Designing a minibinder for a Bipolaris AA1-like domain-containing protein

The target is an AA1-like domain-containing protein from Bipolaris.

Target sequence: MHFLTLTTLLATASAVPTLYQRSPVGHAEPILITDYSVRKTNGTIQNVNFHIHGFQARNVSCAAGPILSLPSEAVTCGASNYRFVLSPLNGTDPNQYDLSVYHQTGFASGKYATGTVPTYCVAGGLGPQDLQCNQIRQLGPYKLTLRS

Starting binder: NESIVDQLFRILEELAKEPPKPGDENKKIPIMVALTKEQADELERKVREKGISNRVEFLKFTDGRFDILFGPKPIQ

Computed backbone of the complex, before any changes:
Amino acid sequence: MHFLTLTTLLATASAVPTLYQRSPVGHAEPILITDYSVRKTNGTIQNVNFHIHGFQARNVSCAAGPILSLPSEAVTCGASNYRFVLSPLNGTDPNQYDLSVYHQTGFASGKYATGTVPTYCVAGGLGPQDLQCNQIRQLGPYKLTLRS
Amino acid sequence: NESIVDQLFRILEELAKEPPKPGDENKKIPIMVALTKEQADELERKVREKGISNRVEFLKFTDGRFDILFGPKPIQ
């Protein structure tokens, strides 16, 4: 058995056809967010990580190191045309954030959406205020629909 | 040949001809171009001189580049 069989299906669906099949302005793009996590120490975000599965590609890695202020600056996800911003959530839970995802679809063209990925926080192991907040896997991938 | 900044400014001018739609006060149109700081500064000047800066937001990247979000800014 092979990871190659599954990887080949994912690669043929995402890598080359996405580049040649750029979406017109205005088409909705459902994406899935997986493996979303935030590590916090003393209330400061030390890293954020997640994957995007969308029209450009599957399993696009998004990551940022320390985030010293919110809303964050925009972070490009690897070599993709996806970008994200973290923002404080309007509410009382200091461990939840609004995640905005942007997808550049052409010159001066893009889509975006904002949502809050549900997480569960556990002790991170590096001291009394070290938290690891992970996407709740039992709820399945988190869906956003990117729009112009 | 027309510069990238001038092309974007024409797009923003055209978009600004339409009033904000009811119910879309917080909806933005992402104009994603990854401008350099120099390009973003030039565009900001043009937008200010045209009097439409209240509808144009610059979204800064961690690497110092910028995208544009078009739409009404929040009420102060």
């Amino acid at each position: 058995m092979h990871f190659l069989t599954l990887t080949t299906l994912l690669a043929t669906a995402s890598a080359v056809p996405t580049l040649y099949q750029r979406s017109p302005v205005g088409h909705a793009e459902p994406i899935l967010i997986t493996d979303y996590s935030v590590r916090k120490t003393n209330g400061t975000i030390q890293n954020v990580n997640f994957h995007i599965h969308g029209f450009q590609a599957r399993n696009v890695s998004c990551a940022a190191g320390p985030i010293l202020s919110l809303p964050s600056e925009a972070v490009t996800c690897g070599a993709s045309n996806y970008r994200f911003v973290l923002s404080p959530l309007n509410g009382t839970d200091p461990n939840q954030y609004d995640l905005s995802v942007y997808h550049q679809t052409g010159f001066a063209s893009g889509k975006y959406a904002t949502g809050t990925v549900p997480t569960y926080c556990v002790a991170g192991g590096l001291g009394p205020q070290d938290l690891q907040c992970n996407q709740i896997r039992q709820l399945g991938p988190y869906k956003l629909t990117l729009r112009s | 040949n027309e510069s990238i900044v001038d092309q974007l400014f024409r797009i923003l001018e055209e978009l600004a001809k339409e009033p904000p739609k009811p119910g879309d006060e917080n909806k933005k149109i992402p104009i994603m171009v990854a401008l350099t700081k120099e390009q973003a500064d030039e565009l900001e000047r043009k937008v200010r001189e045209k009097g439409i800066s209240n509808r144009v937001e610059f979204l800064k990247f961690t690497d110092g580049r910028f995208d544009i979000l078009f739409g009404p800014k929040p009420i102060q």

Every structure here, and every verdict on whether binding rises, falls or holds, is computed rather than measured.

The first trial is Pro30Ala/Phe61Thr. The binder's Pro30 rests against target Gly110, Lys111, Tyr112 and Ser148, and its Phe61 against target Ala74 and Arg83. Is it true that the variant and the starting parent sequence bind about equally?

Result: False; predicted binding is weaker. Ala30 gains a backbone hydrogen bond to Gly110 but leaves its other partners, and Thr61 keeps only Ala74. Lost packing at either site could be responsible.

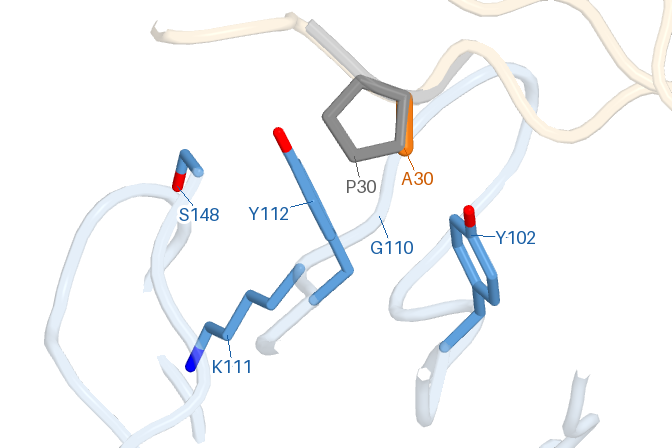
Pro30Ala near target Gly110, Lys111 and Tyr112, with the old side chain gray, the new one orange and target residues blue. Dashes in these pictures mark polar contacts in a single prediction; the text goes by what most predictions agree on, which may be fewer bonds.

Pro30Phe puts an aromatic ring in place of that same strand proline beside target Tyr112. Can it out-bind the parent sequence?

Result: No, it is predicted to fall far short. No reliable bound structure emerges. The ring may be too bulky, or the strand may need proline's rigidity.

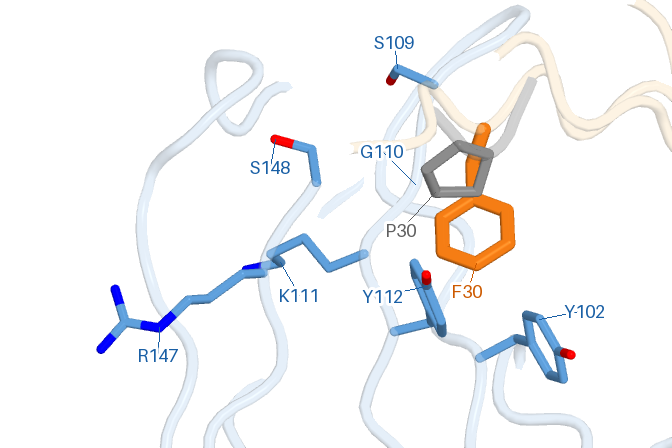
Pro30Phe near target Tyr102, Gly110 and Tyr112.

Pro30Arg/Thr62Ile pairs a charge at position 30 with a change to binder loop residue Thr62, whose backbone hydrogen-bonds to that of target Ala74. Is this favourable or unfavourable for binding?

Result: Strongly unfavourable, the prediction says, and the binder's placement becomes uncertain. Losing the compact proline or the threonine hydroxyl could each be to blame.

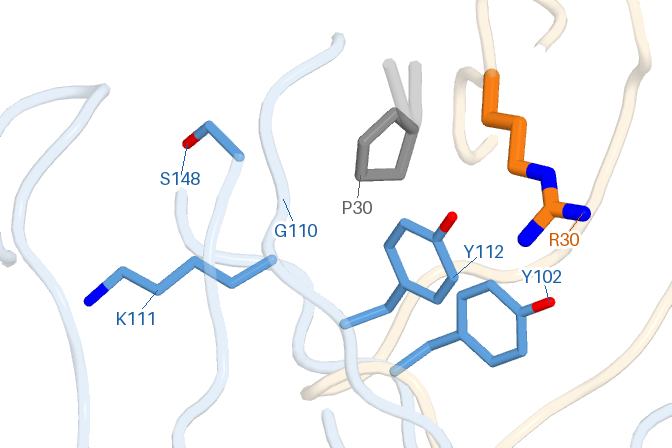
Pro30Arg overlaid on the parent's pose, near target Gly110, Lys111 and Tyr112.

Arg65Ile replaces a residue in the binder's third strand that has no consistent contact with the target. Can it be regarded as beneficial?

Result: No, it is predicted to be highly detrimental, leaving no dependable model of the complex. The contacts do not explain why.

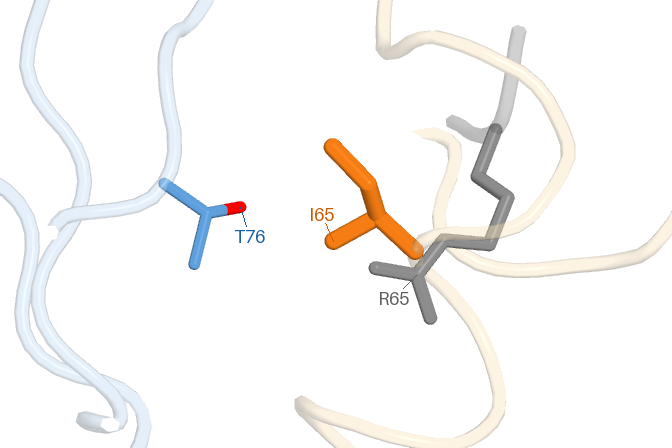
Arg65Ile overlaid on the parent's pose, near target Thr76.

Leu8Tyr/Phe61Tyr alters the binder's first helix, where Leu8 touches target Phe107, and adds a hydroxyl to the ring lying against target Ala74 and Arg83. Does binding stay about the same?

Result: No; predicted binding is far worse, with no clear docking position. Either site may lack room for a larger, more polar side chain.

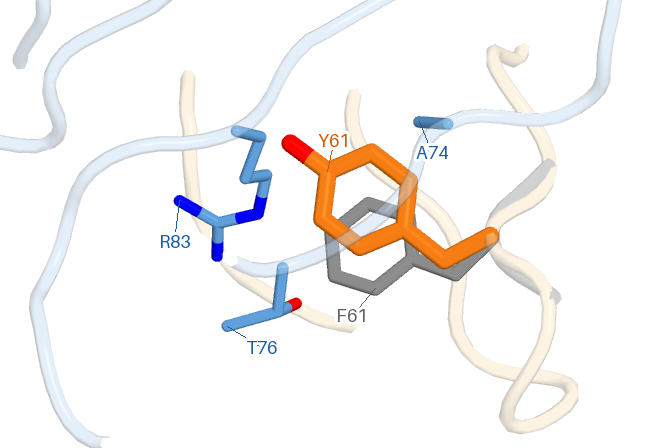
Phe61Tyr overlaid on the parent's pose, near target Ala74, Thr76 and Arg83.

Phe61Gln trades that ring on the binder's second strand for a flexible amide. Can this variant beat the parent sequence?

Result: No, it trails badly in the prediction and finds no convincing fit. Target Ala74 and the hydrocarbon stretch of Arg83 probably favour a nonpolar neighbour.

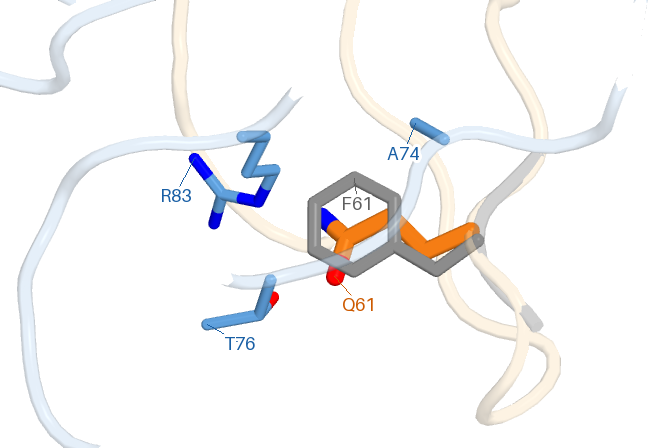
Phe61Gln near target Ala74, Thr76 and Arg83.

Lys27Ala/Lys28Ile removes neighbouring binder lysines. Lys27 only grazes target Tyr112 and Ser148, while Lys28 lies against Tyr112 and forms a backbone hydrogen bond with it. Is the pair favourable or unfavourable?

Result: Very unfavourable, as modelled, and the complex is no longer well defined. Losing the charges or reshaping the start of the strand might be the cause.

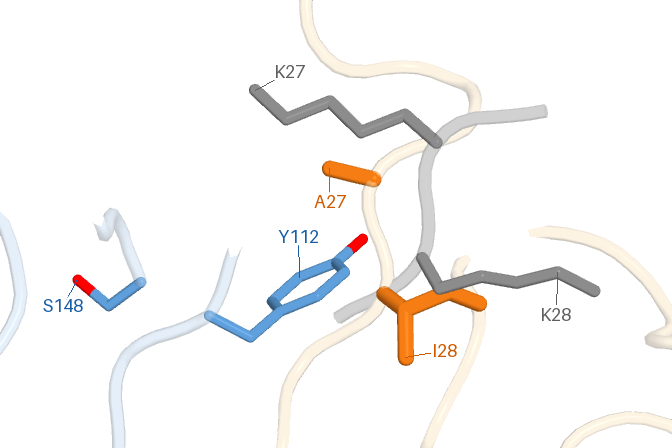
Lys27Ala/Lys28Ile near target Tyr112 and Ser148.

Leu15Lys/Phe61Leu changes a binder helix residue with no steady target contact, and makes the side chain against target Ala74 and Arg83 smaller but still hydrophobic. Is this beneficial?

Result: Yes, predicted binding improves, and this becomes the parent sequence. Leu61 keeps both partners, and Lys15 stays out of the interface. Binder Pro30 now reaches target Tyr102 and binder Thr62 reaches Val75, while Leu8 and Lys28 lose their contacts. Leucine may seat the strand more comfortably, though Lys15 could also contribute.

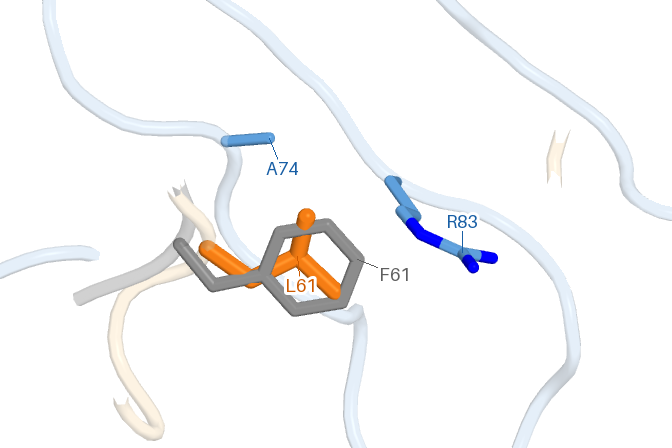
Phe61Leu near target Ala74 and Arg83, with the old binder overlaid on the new pose.

In Pro30Ser/Ala34Asn, both binder positions turn polar. Pro30 currently sits against target Tyr102 and Tyr112, and loop residue Ala34 just brushes target Arg83. Do variant and parent bind about equally?

Result: No; the variant is expected to bind far worse. The binder shifts and Asn34 hydrogen-bonds to Arg83, but Ser30 makes only glancing contact and binder Val33 leaves target Phe107. The new bond apparently cannot make up for the disturbed packing.

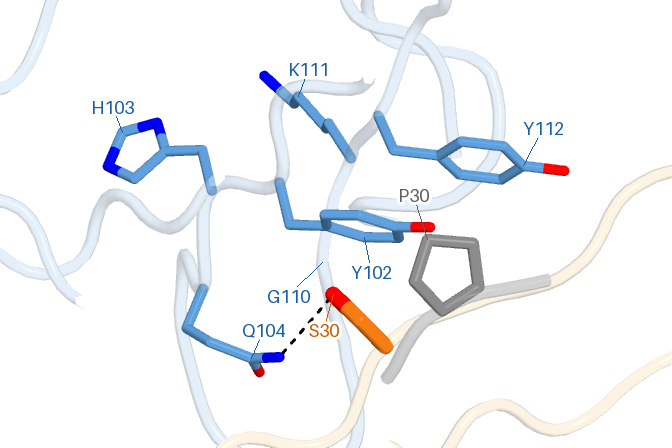
Pro30Ser near target Tyr102, Gly110 and Tyr112.

Thr62Val swaps a hydroxyl for a methyl group on the binder residue that pairs with target Ala74's backbone and touches Val75. Can it out-bind the parent sequence?

Result: No, predicted binding drops sharply, with no trustworthy pose. Valine is nearly threonine's shape, so the hydroxyl probably matters, perhaps by steadying the loop.

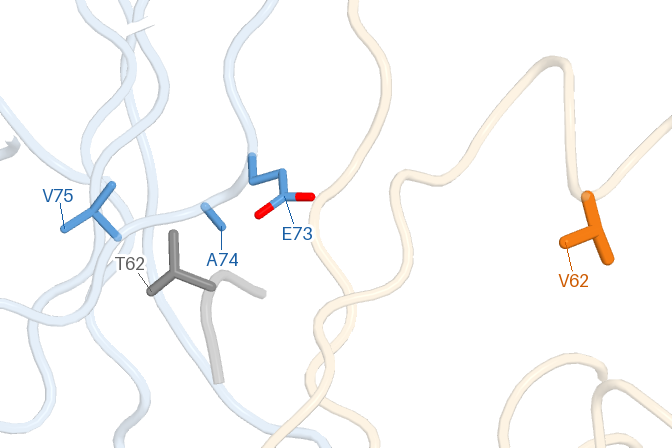
Thr62Val overlaid on the parent's pose, near target Glu73, Ala74 and Val75.

Gly71Arg adds a long, charged side chain at a binder loop position without any lasting target contact. Is it favourable or unfavourable?

Result: Favourable in the prediction, so it joins the parent sequence. Arg71 makes no steady contact either. However, binder Pro30 gains packing against target Gly110 and Lys111 and a backbone hydrogen bond to Gly110, while binder Leu59 loses target Val85. The effect looks indirect, possibly through a stiffer backbone.

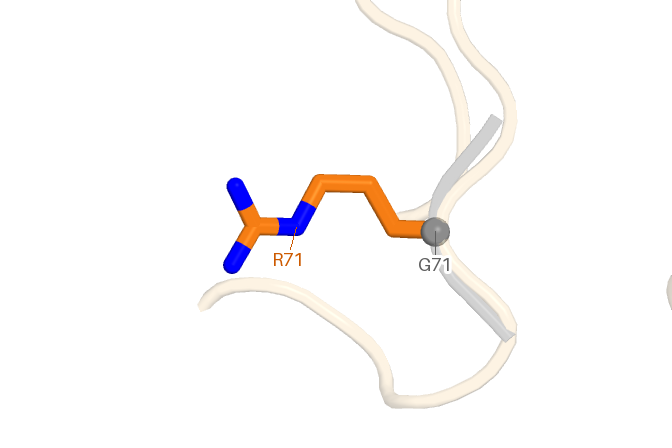
Gly71Arg with the old binder overlaid on the new pose and no target residue close enough to draw.

Thr62Val/Lys73Gly revisits binder Thr62, now touching target Glu73 as well as Ala74 and Val75, and changes Lys73, a binder loop residue outside the interface. Can the combination be considered beneficial?

Result: No, it is predicted to be very harmful, and no credible complex forms. Thr62Val alone was similarly costly, so the missing hydroxyl may be explanation enough.

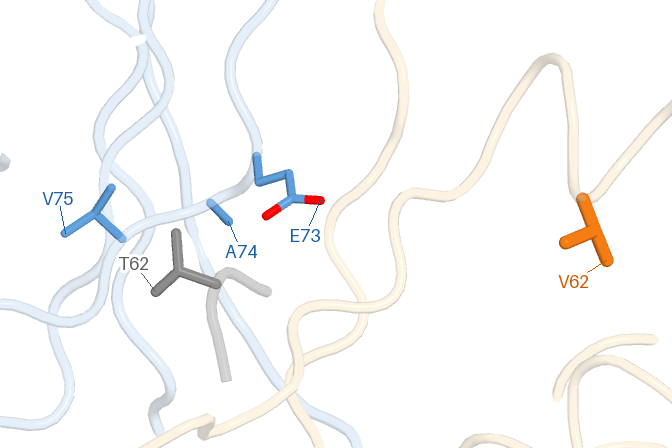
Thr62Val overlaid on the parent's pose, near target Glu73, Ala74 and Val75.

Ala34Ile/Phe66Tyr enlarges the binder residue skimming target Arg83 and adds a hydroxyl to a third-strand residue with no regular target contact. Is binding about unchanged?

Result: No; the variant is predicted to bind better and becomes the parent sequence. Ile34 only lightly touches target Arg83 and Gln104, and Tyr66 remains off the interface. Binder Met32 gains packing against target Ala108, Ser109 and Lys111, while Pro30 gives up Gly110 and Lys111. Either mutation might help settle the loop carrying Met32.

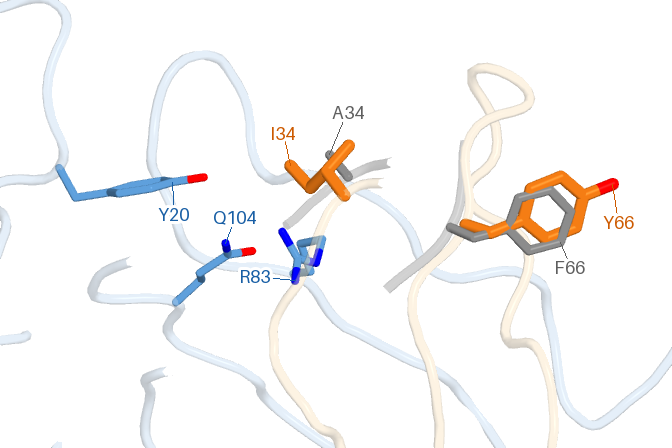
Ala34Ile/Phe66Tyr with target Tyr20, Arg83 and Gln104.

Leu59Tyr/Lys60Trp puts aromatics on the binder's second strand. In this parent, Leu59 touches target Ala74 and Val85, while Lys60 lies against target Glu73 and pairs with Ala74's backbone. Can the variant bind more tightly?

Result: No, it is predicted to be much weaker, with no settled binding mode. The rings may crowd the strand pairing, and a positive charge beside Glu73 is also lost.

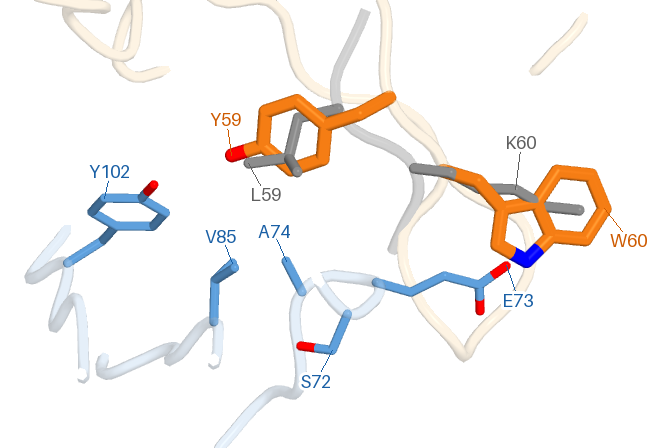
Leu59Tyr/Lys60Trp overlaid on the parent's pose, near target Glu73, Ala74, Val85 and Tyr102.

Ile34Glu/Leu59Lys places charges on the binder where Ile34 grazes target Arg83 and Gln104 and where Leu59 meets target Ala74 and Val85. Favourable or unfavourable?

Result: Markedly unfavourable by prediction, and the binder cannot be placed with confidence. Lysine plausibly suits that nonpolar patch poorly, though Glu34 may share the blame.

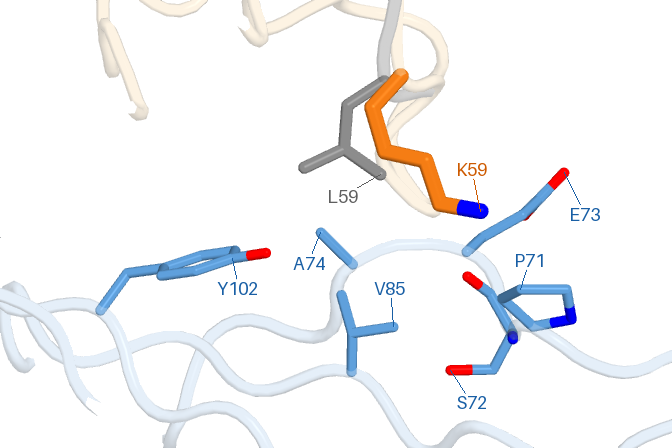
Leu59Lys overlaid on the parent's pose, near target Ala74, Val85 and Tyr102.

Leu59Phe offers target Ala74 and Val85 a larger hydrophobic partner on the binder. Is it beneficial?

Result: No, predicted binding is weaker. Phe59 keeps both contacts and adds target Tyr102, so lost packing is not the explanation. The rigid ring may simply fit less well than leucine.

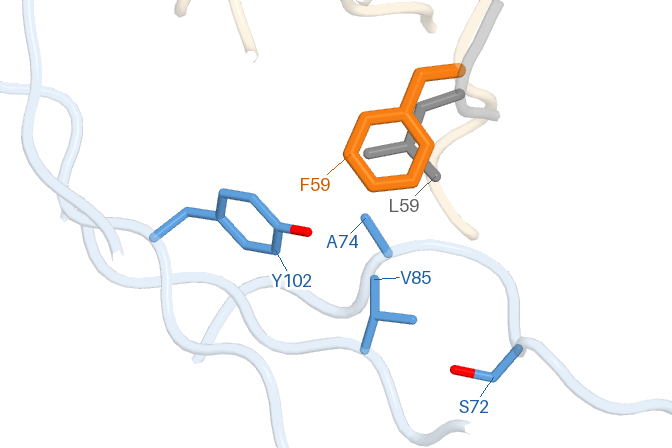
Leu59Phe near target Ala74, Val85 and Tyr102.

The best design carries Leu15Lys/Ala34Ile/Phe61Leu/Phe66Tyr/Gly71Arg. It is predicted to bind far better than the starting binder, with a confidently modelled interface.

Final binder: NESIVDQLFRILEEKAKEPPKPGDENKKIPIMVILTKEQADELERKVREKGISNRVEFLKLTDGRYDILFRPKPIQ

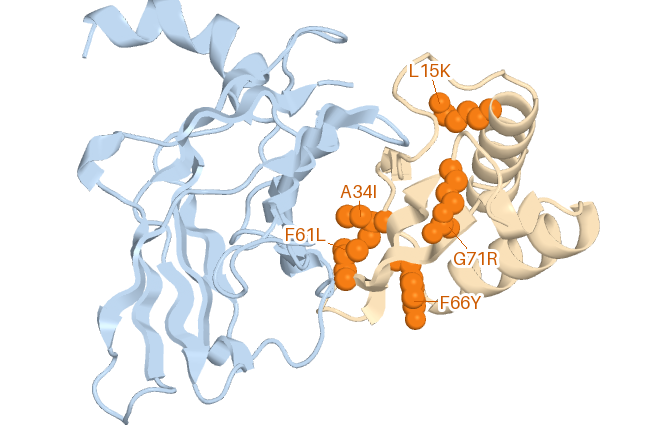
The final complex, with the target pale blue, the binder pale orange and side chains that differ from the start as orange spheres.

The predictions favour a binder that combines backbone pairing with modestly sized hydrophobic side chains. Binder Met32 sits centrally, packing against target Tyr102 to Gln104 and Ala108 to Tyr112, and hydrogen-bonding to Gln104 and Ala108. Around it, binder Ile4, Gln7 and Val33 cover target Phe107, Ile31 meets Ala108, and Ile29 meets Tyr112. Binder Asp67 forms a salt bridge with target Arg83. None of these binder residues was mutated, so their roles rest on the modelled structure alone.

Among the tested binder positions, the predictions favour proline at 30 against the target's tyrosines, and leucines at 59 and 61 on either side of Lys60, over target Ala74, Val85 and Arg83. The backbones of Lys60 and Thr62 pair with Ala74, and position 62 appears to need threonine's hydroxyl. They also favour keeping Arg65 and the Lys27/Lys28 pair, and retaining Lys15, Ile34, Tyr66 and Arg71, though only Arg71 was tested alone. They argue against replacing Pro30, placing aromatics or charge at 59, making 61 polar, or making 62 purely hydrophobic.